User: The target is Stress-response A/B barrel domain-containing protein: MTIRNVVMWKLATEDPAERAEQAARIKAGLESLPAAVPEILSFEVGIDALFPGDNHDVVLIGDFADAEALQRYIDAPAHKEVAGYIRTVVGGRSAVDFEL

The starting antibody Fv, numbered sequentially along each chain, is: VH: QVQLVQSGAEVKKPGASVKVSCKASGYTSTRSEENWVRQATGQGLEWMGWMDLYDGDTGYAQKFQGRVTMTRNTSISTAYMELSSLRSEDTAVYYCARKSWLIFRRKPKLREVWGQGTTVTVSS VL: QSVLTQPPSVSAAPGQKVTISCSGSSSNIGRGSVYWYQQLPGTAPKLLIYSSSSRPSGIPDRFSGSKSGTSATLGITGLQTGDEADYYCGTVDSSGNYAFVFGGGTKLTVL

The predicted pose of the binder on its target:
């Protein structure tokens, strides 16, 4: 059963310029992953357009063949690089993994 | 409130390993990051690494890569730091620190709690 | 040598203001959030400032933090004898695979 992973991040910074720069860097890093991680069936990254600083700042929607594929994606070196950066700037993370 | 209680002092010989525990009393959150920091007598703070308490992912300072292992047992709210191949330069107080981010009124708030420290003495 | 440079000591009288500097580089303070810690004699460190200028719950507003370029500053106003401690800055260093680094520490003496 295909698994849809939805993740939202809230950045820790309260400075608008830092927030914009960090969100863009997260988006660029995440968008580099489909080329490096074959387990990714589809991948969409969004930055909040309407209420920066109030809403969560970045969303990821990704599809995977099953839970084992999702786990291999999580463990991939390319993912660990992007997650390493996100860890240093995030102040909140919410996720849902559900079957399609 | 959450308190972190670390295991007691250890005396080790060079070449041995030490495993220090860090147990949370009160509410446990698997959405926390644990950091380990050491401090030799009269010296500054030295970061050793982090562990995500939810998934067990870790990152270690390059100086300790290959010698340090961090693990957790979420059922007893306890995390561990093990340092192998001990030498006299590893004599220090070892601290666990736990970071938890909460969103309050749409703003991230950081809560950080430190353990009391564990003295590890390495002597020949 | 610490990647983050702090003065080894500062002093001021009760009631006065003191600032403690922390100098880094574009790979750490220039890109990352700055943290400040207080370590009272014989105790574990305590977080005073995160995200460069934010205070955790329970930290009085006489402690303040700021950053500009590759430098950060901790400000303490209304000094009390109980503020006598070691103070450390810290941040993530992107050139070190996002490792956390501490400054060398500053001993504050309240005279």
């Amino acid at each position: 059963m295909t698994i849809r992973n939805v993740v939202m991040w809230k950045l820790a910074t309260e400075d608008p310029a830092e927030r914009a720069e960090q969100a863009a860097r997260i988006k660029a890093g995440l968008e580099s992953l489909p080329a490096a991680v074959p387990e990714i069936l589809s991948f969409e990254v969004g930055i909040d357009a309407l209420f920066p600083g109030d809403n969560h700042d970045v969303v990821l929607i990704g599809d995977f063949a099953d839970a084992e594929a999702l786990q291999r994606y999580i463990d991939a070196p390319a993912h660990k690089e992007v997650a390493g950066y996100i860890r240093t700037v995030v102040g909140g993370r919410s996720a849902v993994d559900f079957e399609l | 409130q959450v308190q972190l209680v670390q295991s007691g002092a250890e005396v080790k010989k060079p070449g041995a390993s030490v495993k220090v525990s860090c147990k949370a009393s009160g509410y446990t959150s698997t959405r926390s990051e644990e950091n380990w920091v050491r401090q030799a007598t009269g010296q500054g703070l030295e970061w050793m690494g982090w562990m995500d308490l939810y998934d067990g992912d870790t990152g270690y300072a390059q100086k300790f890569q290959g010698r340090v292992t961090m693990t957790r047992n979420t059922s007893i709210s306890t995390a561990y730091m093990e340092l192998s191949s001990l030498r006299s330069e590893d004599t220090a107080v070892y601290y666990c620190a736990r970071k938890s981010w909460l969103i309050f009124r749409r703003k991230p708030k950081l809560r950080e709690v430190w353990g009391q420290g564990t003295t590890v003495t390495v002597s020949s | 040598q610490s990647v983050l440079t702090q003065p080894p000591s500062v002093s001021a009288a009760p009631g006065q203001k003191v600032t403690i500097s922390c100098s880094g580089s574009s790979s750490n303070i220039g890109r990352g959030s700055v943290y400040w810690y207080q370590q009272l004699p014989g105790t574990a460190p305590k977080l005073l400032i995160y995200s460069s200028s934010s205070r955790p719950s329970g930290i009085p507003d006489r402690f303040s933090g700021s950053k500009s370029g590759t430098s950060a500053t901790l400000g303490i106003t209304g000094l009390q004898t109980g503020d006598e401690a070691d103070y450390y800055c810290g941040t993530v260093d992107s050139s070190g695979n996002y490792a956390f680094v501490f400054g060398g520490g500053t001993k504050l003496t309240v005279l």

Model: All structures and outcomes here are computed predictions, plausible but unverified by measurement.

User: I'm tempted to drop the variant with heavy-chain I to L at position 103, plus light-chain N to E at 97 and Y to F at 98. Would I miss a better binder?

Model: No, drop it; predicted binding declines. Originally, heavy-chain I103 rests against target K10, light-chain Y98 hydrogen-bonds to target R25, and light-chain N97 has no steady partner. Phenylalanine lacks tyrosine's hydroxyl, but this variant cannot be placed reliably, so the cause is uncertain.

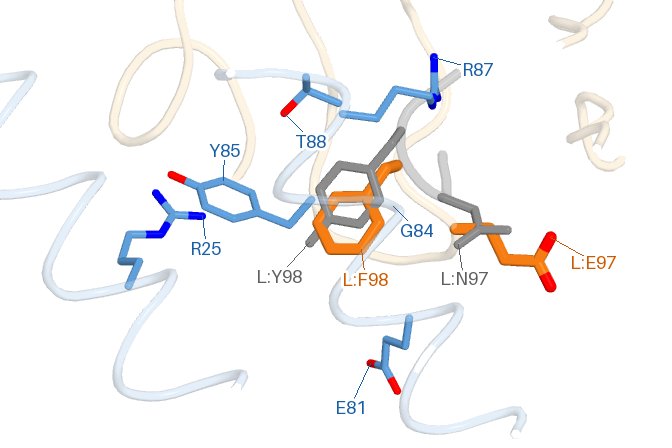
Light-chain Y to F at 98 and N to E at 97 near target R25, Y85 and T88, with old side chains gray, new ones orange and target residues blue. Each close-up shows one of several predicted models, with close polar atoms joined by dashes; only those that persist from model to model count as bonds in the text.

User: Imagine changing only light-chain V to Y at position 92. How would affinity compare?

Model: Predicted affinity is higher, and this becomes the parent sequence. Both side chains lie against target T88; the larger ring may cover that helix residue more fully.

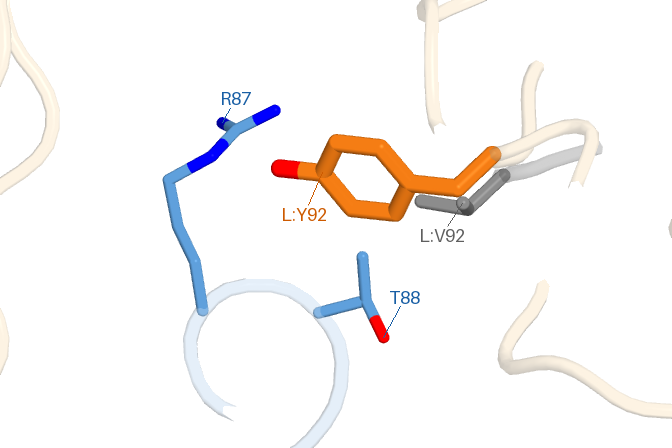
Light-chain V to Y at 92, beside target R87 and T88.

User: Is binding gained or reduced with heavy-chain R to L at position 106 and P to L at 108, plus light-chain Y to L at 92?

Model: Greatly reduced, in the prediction. In the parent sequence, heavy-chain R106 pairs with target D54, heavy-chain P108 touches target K10, A12 and G91, and light-chain Y92 meets target T88. Leucine cannot form that salt bridge, though without a trustworthy bound structure no swap can be singled out.

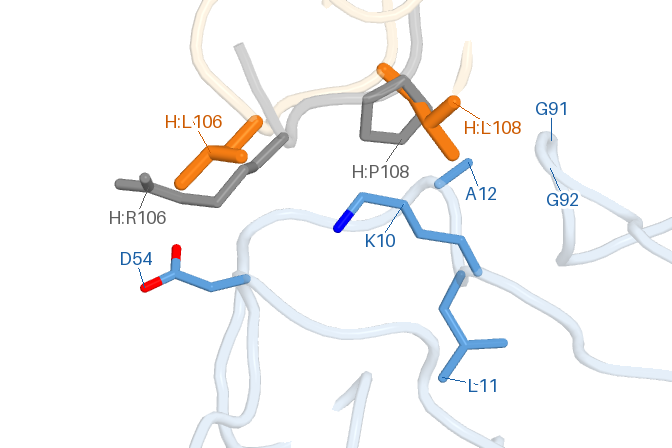
Heavy-chain R to L at 106 and P to L at 108, near target K10, D54 and G91.

User: Rate heavy-chain T to E at position 30 and P to A at 108, plus light-chain S to N at 33: positive, negative or null for affinity?

Model: Positive, by prediction; all three join the parent sequence. Light-chain N33 hydrogen-bonds to target Q22, perhaps because its amide reaches farther than serine. Heavy-chain A108 keeps only target G91 of proline's partners, and heavy-chain position 30 stays unengaged. Elsewhere, heavy-chain K109 gains a salt bridge to target E14. Credit belongs to the combination.

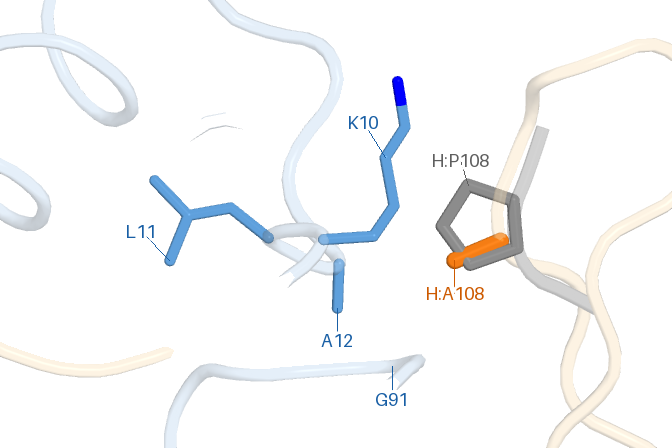
Heavy-chain P to A at 108, near target K10, A12 and G91.

User: Would I miss a better binder by dropping heavy-chain K to R at position 107 with light-chain R to G at 31 and N to Y at 33?

Model: No, predicted binding is about the same, so the parent sequence stays. Heavy-chain position 107 switches its salt bridge from target D54 to E14, and light-chain Y33 adds target E18. However, light-chain G31 loses the backbone bond to target Y85, and the antibody shifts. Gains and losses may cancel.

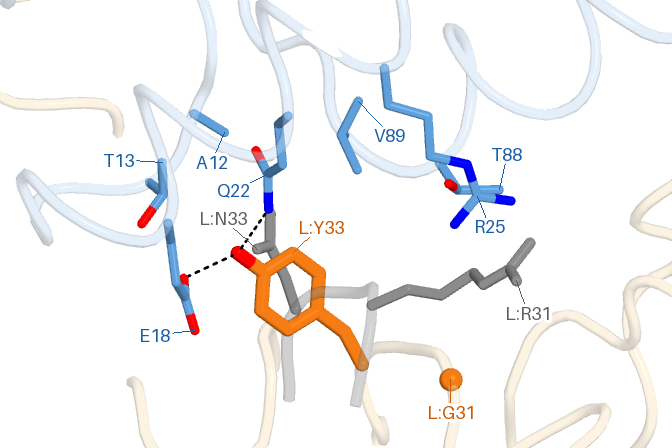
Light-chain N to Y at 33 and R to G at 31, near target E18, Q22 and R25.

User: Picture heavy-chain I to H at position 103 and R to K at 106, plus light-chain N to R at 33. How does affinity compare?

Model: It is predicted to be far lower. Light-chain R33 loses the hydrogen bond to target Q22, and the antibody repositions. Heavy-chain H103 still meets target K10, while heavy-chain K106 pairs with target D54 but loses the backbone bond to K10. The lost bonds may outweigh that pairing.

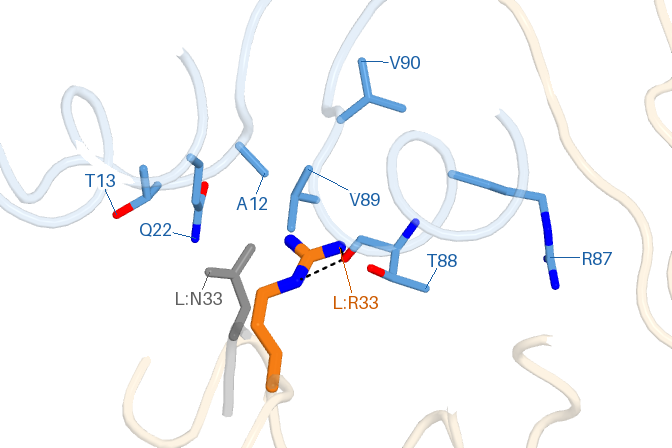
Light-chain N to R at 33, near target Q22 and T88.

User: Does heavy-chain R to I at position 31 gain or reduce binding?

Model: It reduces predicted binding. Neither residue holds a steady target contact here, so the contacts don't explain it.

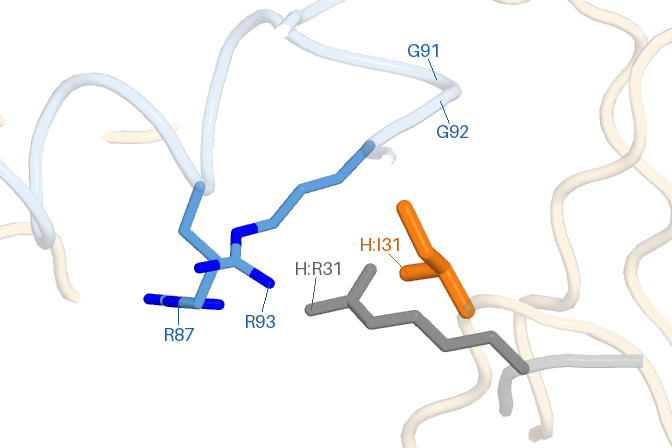
Heavy-chain R to I at 31, with target R87 and R93.

User: How do you rate heavy-chain R to E at position 106 with light-chain Y to G at 98?

Model: Negative for predicted affinity. Heavy-chain E106 keeps the backbone bond to target K10 but puts a negative charge beside target D54. Light-chain G98 gives up the ring that lies across target E81, G84, Y85 and T88. Either could hurt.

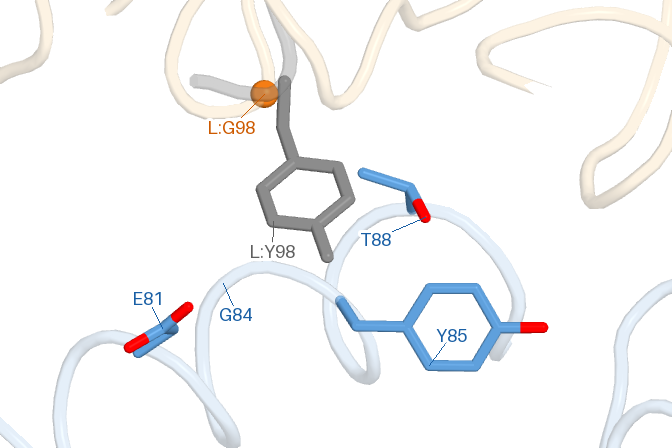
Light-chain Y to G at 98, near target E81, G84, Y85 and T88.

User: I might drop heavy-chain R to Y at position 31 with I to T at 103. Would I lose an improvement?

Model: No, modelled binding falls sharply. Heavy-chain Y31 newly reaches target V90 and R93, but the smaller, polar heavy-chain T103 lets go of target K10. Bonds to target E14, Q22 and Y85 also disappear, possibly outweighing the gains.

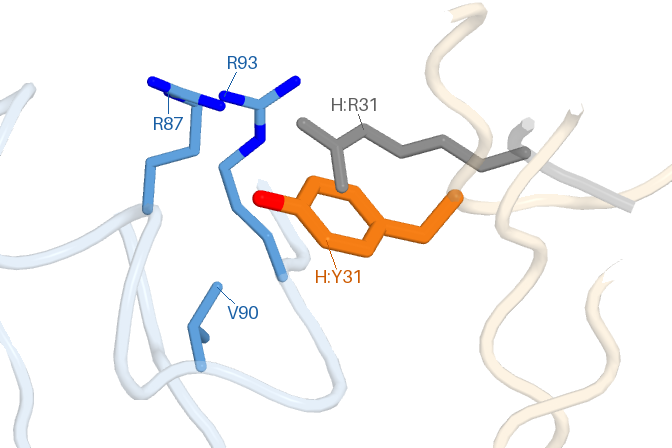
Heavy-chain R to Y at 31, near target V90 and R93.

User: Suppose a variant has heavy-chain D to E at position 57 and A to Q at 108, plus light-chain S to V at 51. How does it compare?

Model: Expected affinity is lower. Heavy-chain Q108 adds hydrogen bonds to the target backbone at L11 and G92, and light-chain V51 settles against target A12 and T13. Yet heavy-chain E57 loses aspartate's salt bridge to target R87, and heavy-chain I103 leaves target K10, which may matter more.

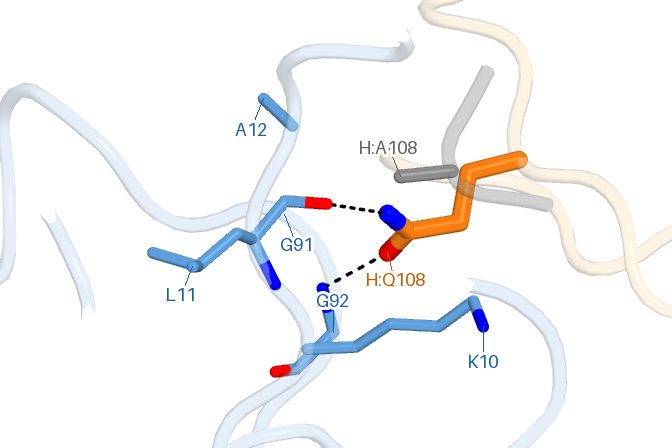
Heavy-chain A to Q at 108, near target L11, G91 and G92.

User: Is binding gained or reduced with light-chain S to Y at position 51?

Model: Predicted binding is greatly reduced. Serine only grazes target A12 and T13. Tyrosine presses against A12, while heavy-chain W101 loses that contact and heavy-chain K109 loses target E14. The ring probably crowds its neighbours at this target loop.

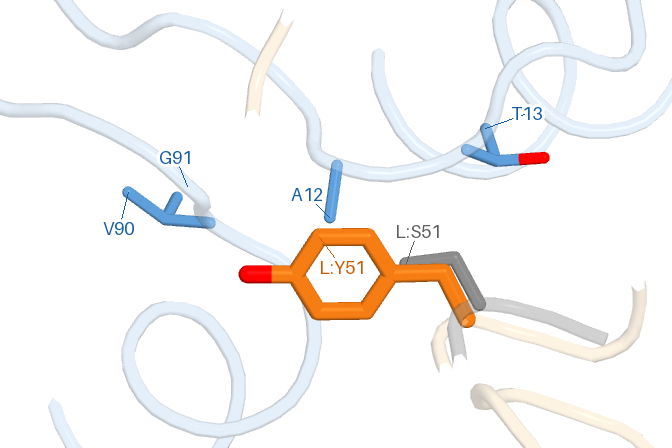
Light-chain S to Y at 51, near target A12 and T13.

User: Positive, negative or null: heavy-chain I to V at position 103?

Model: Negative for computed affinity. Both residues touch target K10, so the contacts show no clear cause. Isoleucine's extra carbon may cover lysine's hydrocarbon stem better.

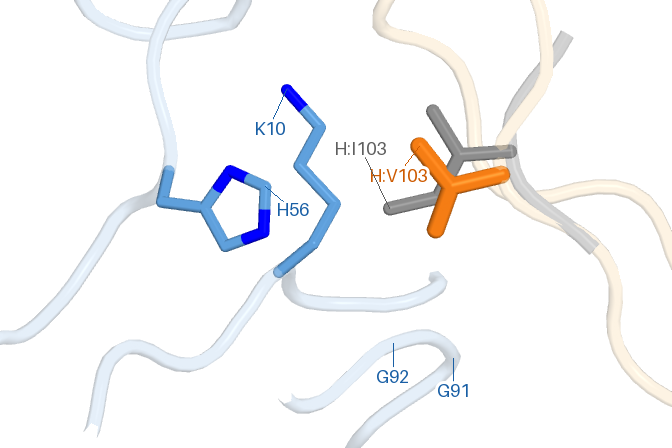
Heavy-chain I to V at 103, near target K10.

User: I'm tempted to skip heavy-chain K to R at position 107 with light-chain S to N at 52. Would I miss a better binder?

Model: Yes, predicted binding improves, and both swaps enter the parent sequence. Heavy-chain R107 keeps lysine's links to target G53 and D54 and adds a salt bridge to target E14, despite the target's positive K10 nearby. Light-chain N52 hydrogen-bonds to target E18, which serine only brushes. Heavy-chain K109 and light-chain K67 give up their bridges to target E14 and E18. The new partners may fit better, but neither swap is isolated.

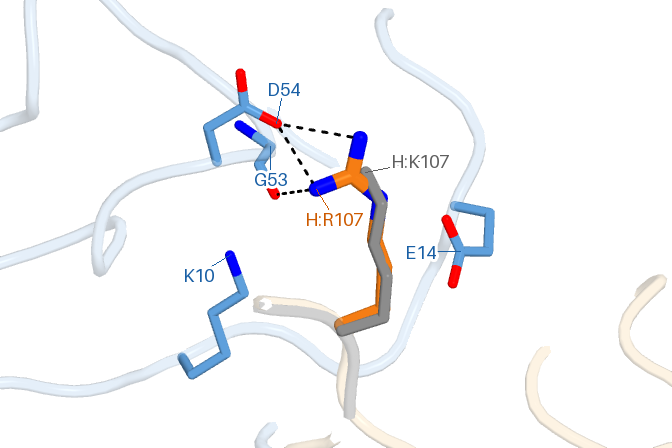
Heavy-chain K to R at 107, near target K10, E14, G53 and D54.

User: Imagine only light-chain R to G at position 31. Where does affinity land?

Model: Below the parent sequence, as modelled. Arginine lies against target R25 and Y85, with a backbone hydrogen bond to the latter; glycine scarcely reaches either. Those contacts apparently outweigh repulsion between the arginines.

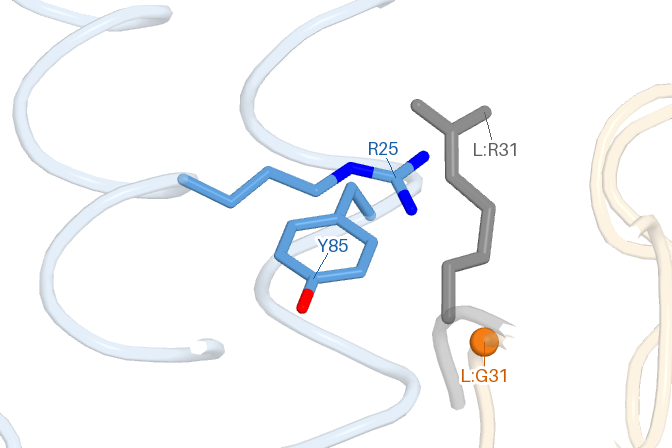
Light-chain R to G at 31, beside target R25 and Y85.

User: Does binding rise or fall with light-chain S to R at position 54?

Model: It is predicted to fall. Serine just skims target E14, whereas arginine forms a salt bridge there and bonds to the target backbone at A12. Meanwhile, light-chain R31 loses its packing against target R25 and its bond to Y85, perhaps the greater cost.

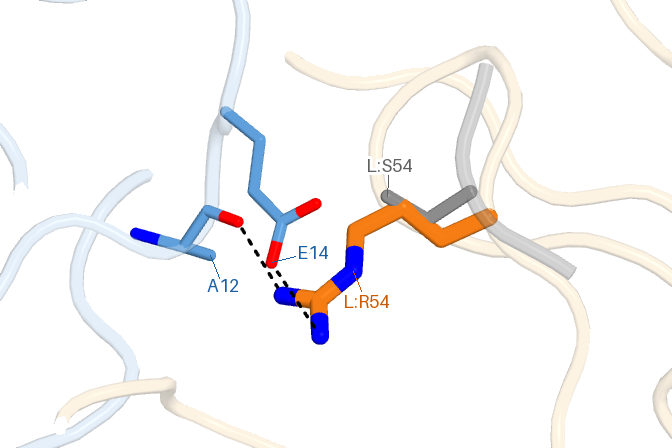
Light-chain S to R at 54, near target A12 and E14.

User: Rate heavy-chain E to L at position 33 for affinity.

Model: Strongly negative, by prediction. Glutamate forms a salt bridge with target R87, while uncharged leucine finds no lasting partner, suggesting that this pair is an anchor.

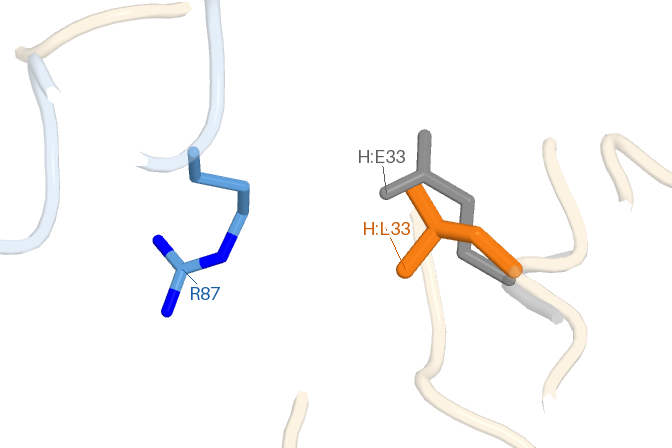
Heavy-chain E to L at 33, beside target R87.

User: Which design is best overall?

Model: The one carrying heavy-chain E30, R107 and A108 with light-chain N33, N52 and Y92. Its interface is confidently modelled, and its predicted binding is far better than at the start: VH: QVQLVQSGAEVKKPGASVKVSCKASGYTSERSEENWVRQATGQGLEWMGWMDLYDGDTGYAQKFQGRVTMTRNTSISTAYMELSSLRSEDTAVYYCARKSWLIFRRRAKLREVWGQGTTVTVSS VL: QSVLTQPPSVSAAPGQKVTISCSGSSSNIGRGNVYWYQQLPGTAPKLLIYSNSSRPSGIPDRFSGSKSGTSATLGITGLQTGDEADYYCGTYDSSGNYAFVFGGGTKLTVL

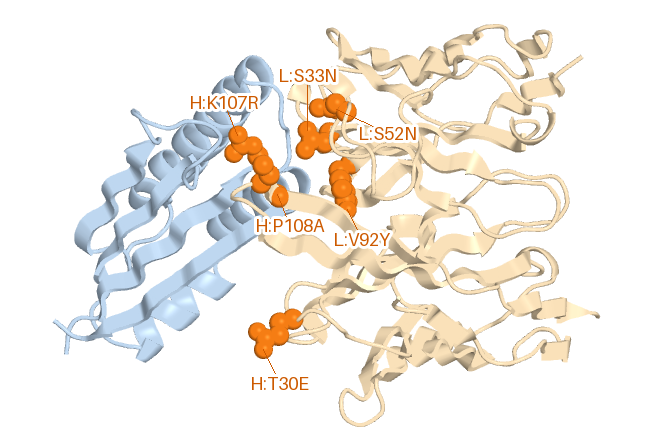
The final complex, target pale blue and antibody pale orange, with changed side chains as orange spheres.

User: What does this target want from a binder?

Model: The predictions favor an acid at heavy-chain 33 for target R87, isoleucine at heavy-chain 103 for target K10, and light-chain R31 and Y92 against the target helix at Y85 and T88. With support only from combined swaps, they also favor aromatic light-chain Y98 on that helix, heavy-chain arginines at 106 and 107 by the target's acidic loops, a small residue at heavy-chain 108, and light-chain amides at 33 and 52 for target Q22 and E18.

They disfavor a bulky ring at light-chain 51, arginine at light-chain 54, replacing heavy-chain R31 and, probably, an acid beside target D54. Added contacts often fail to repay the established ones they displace.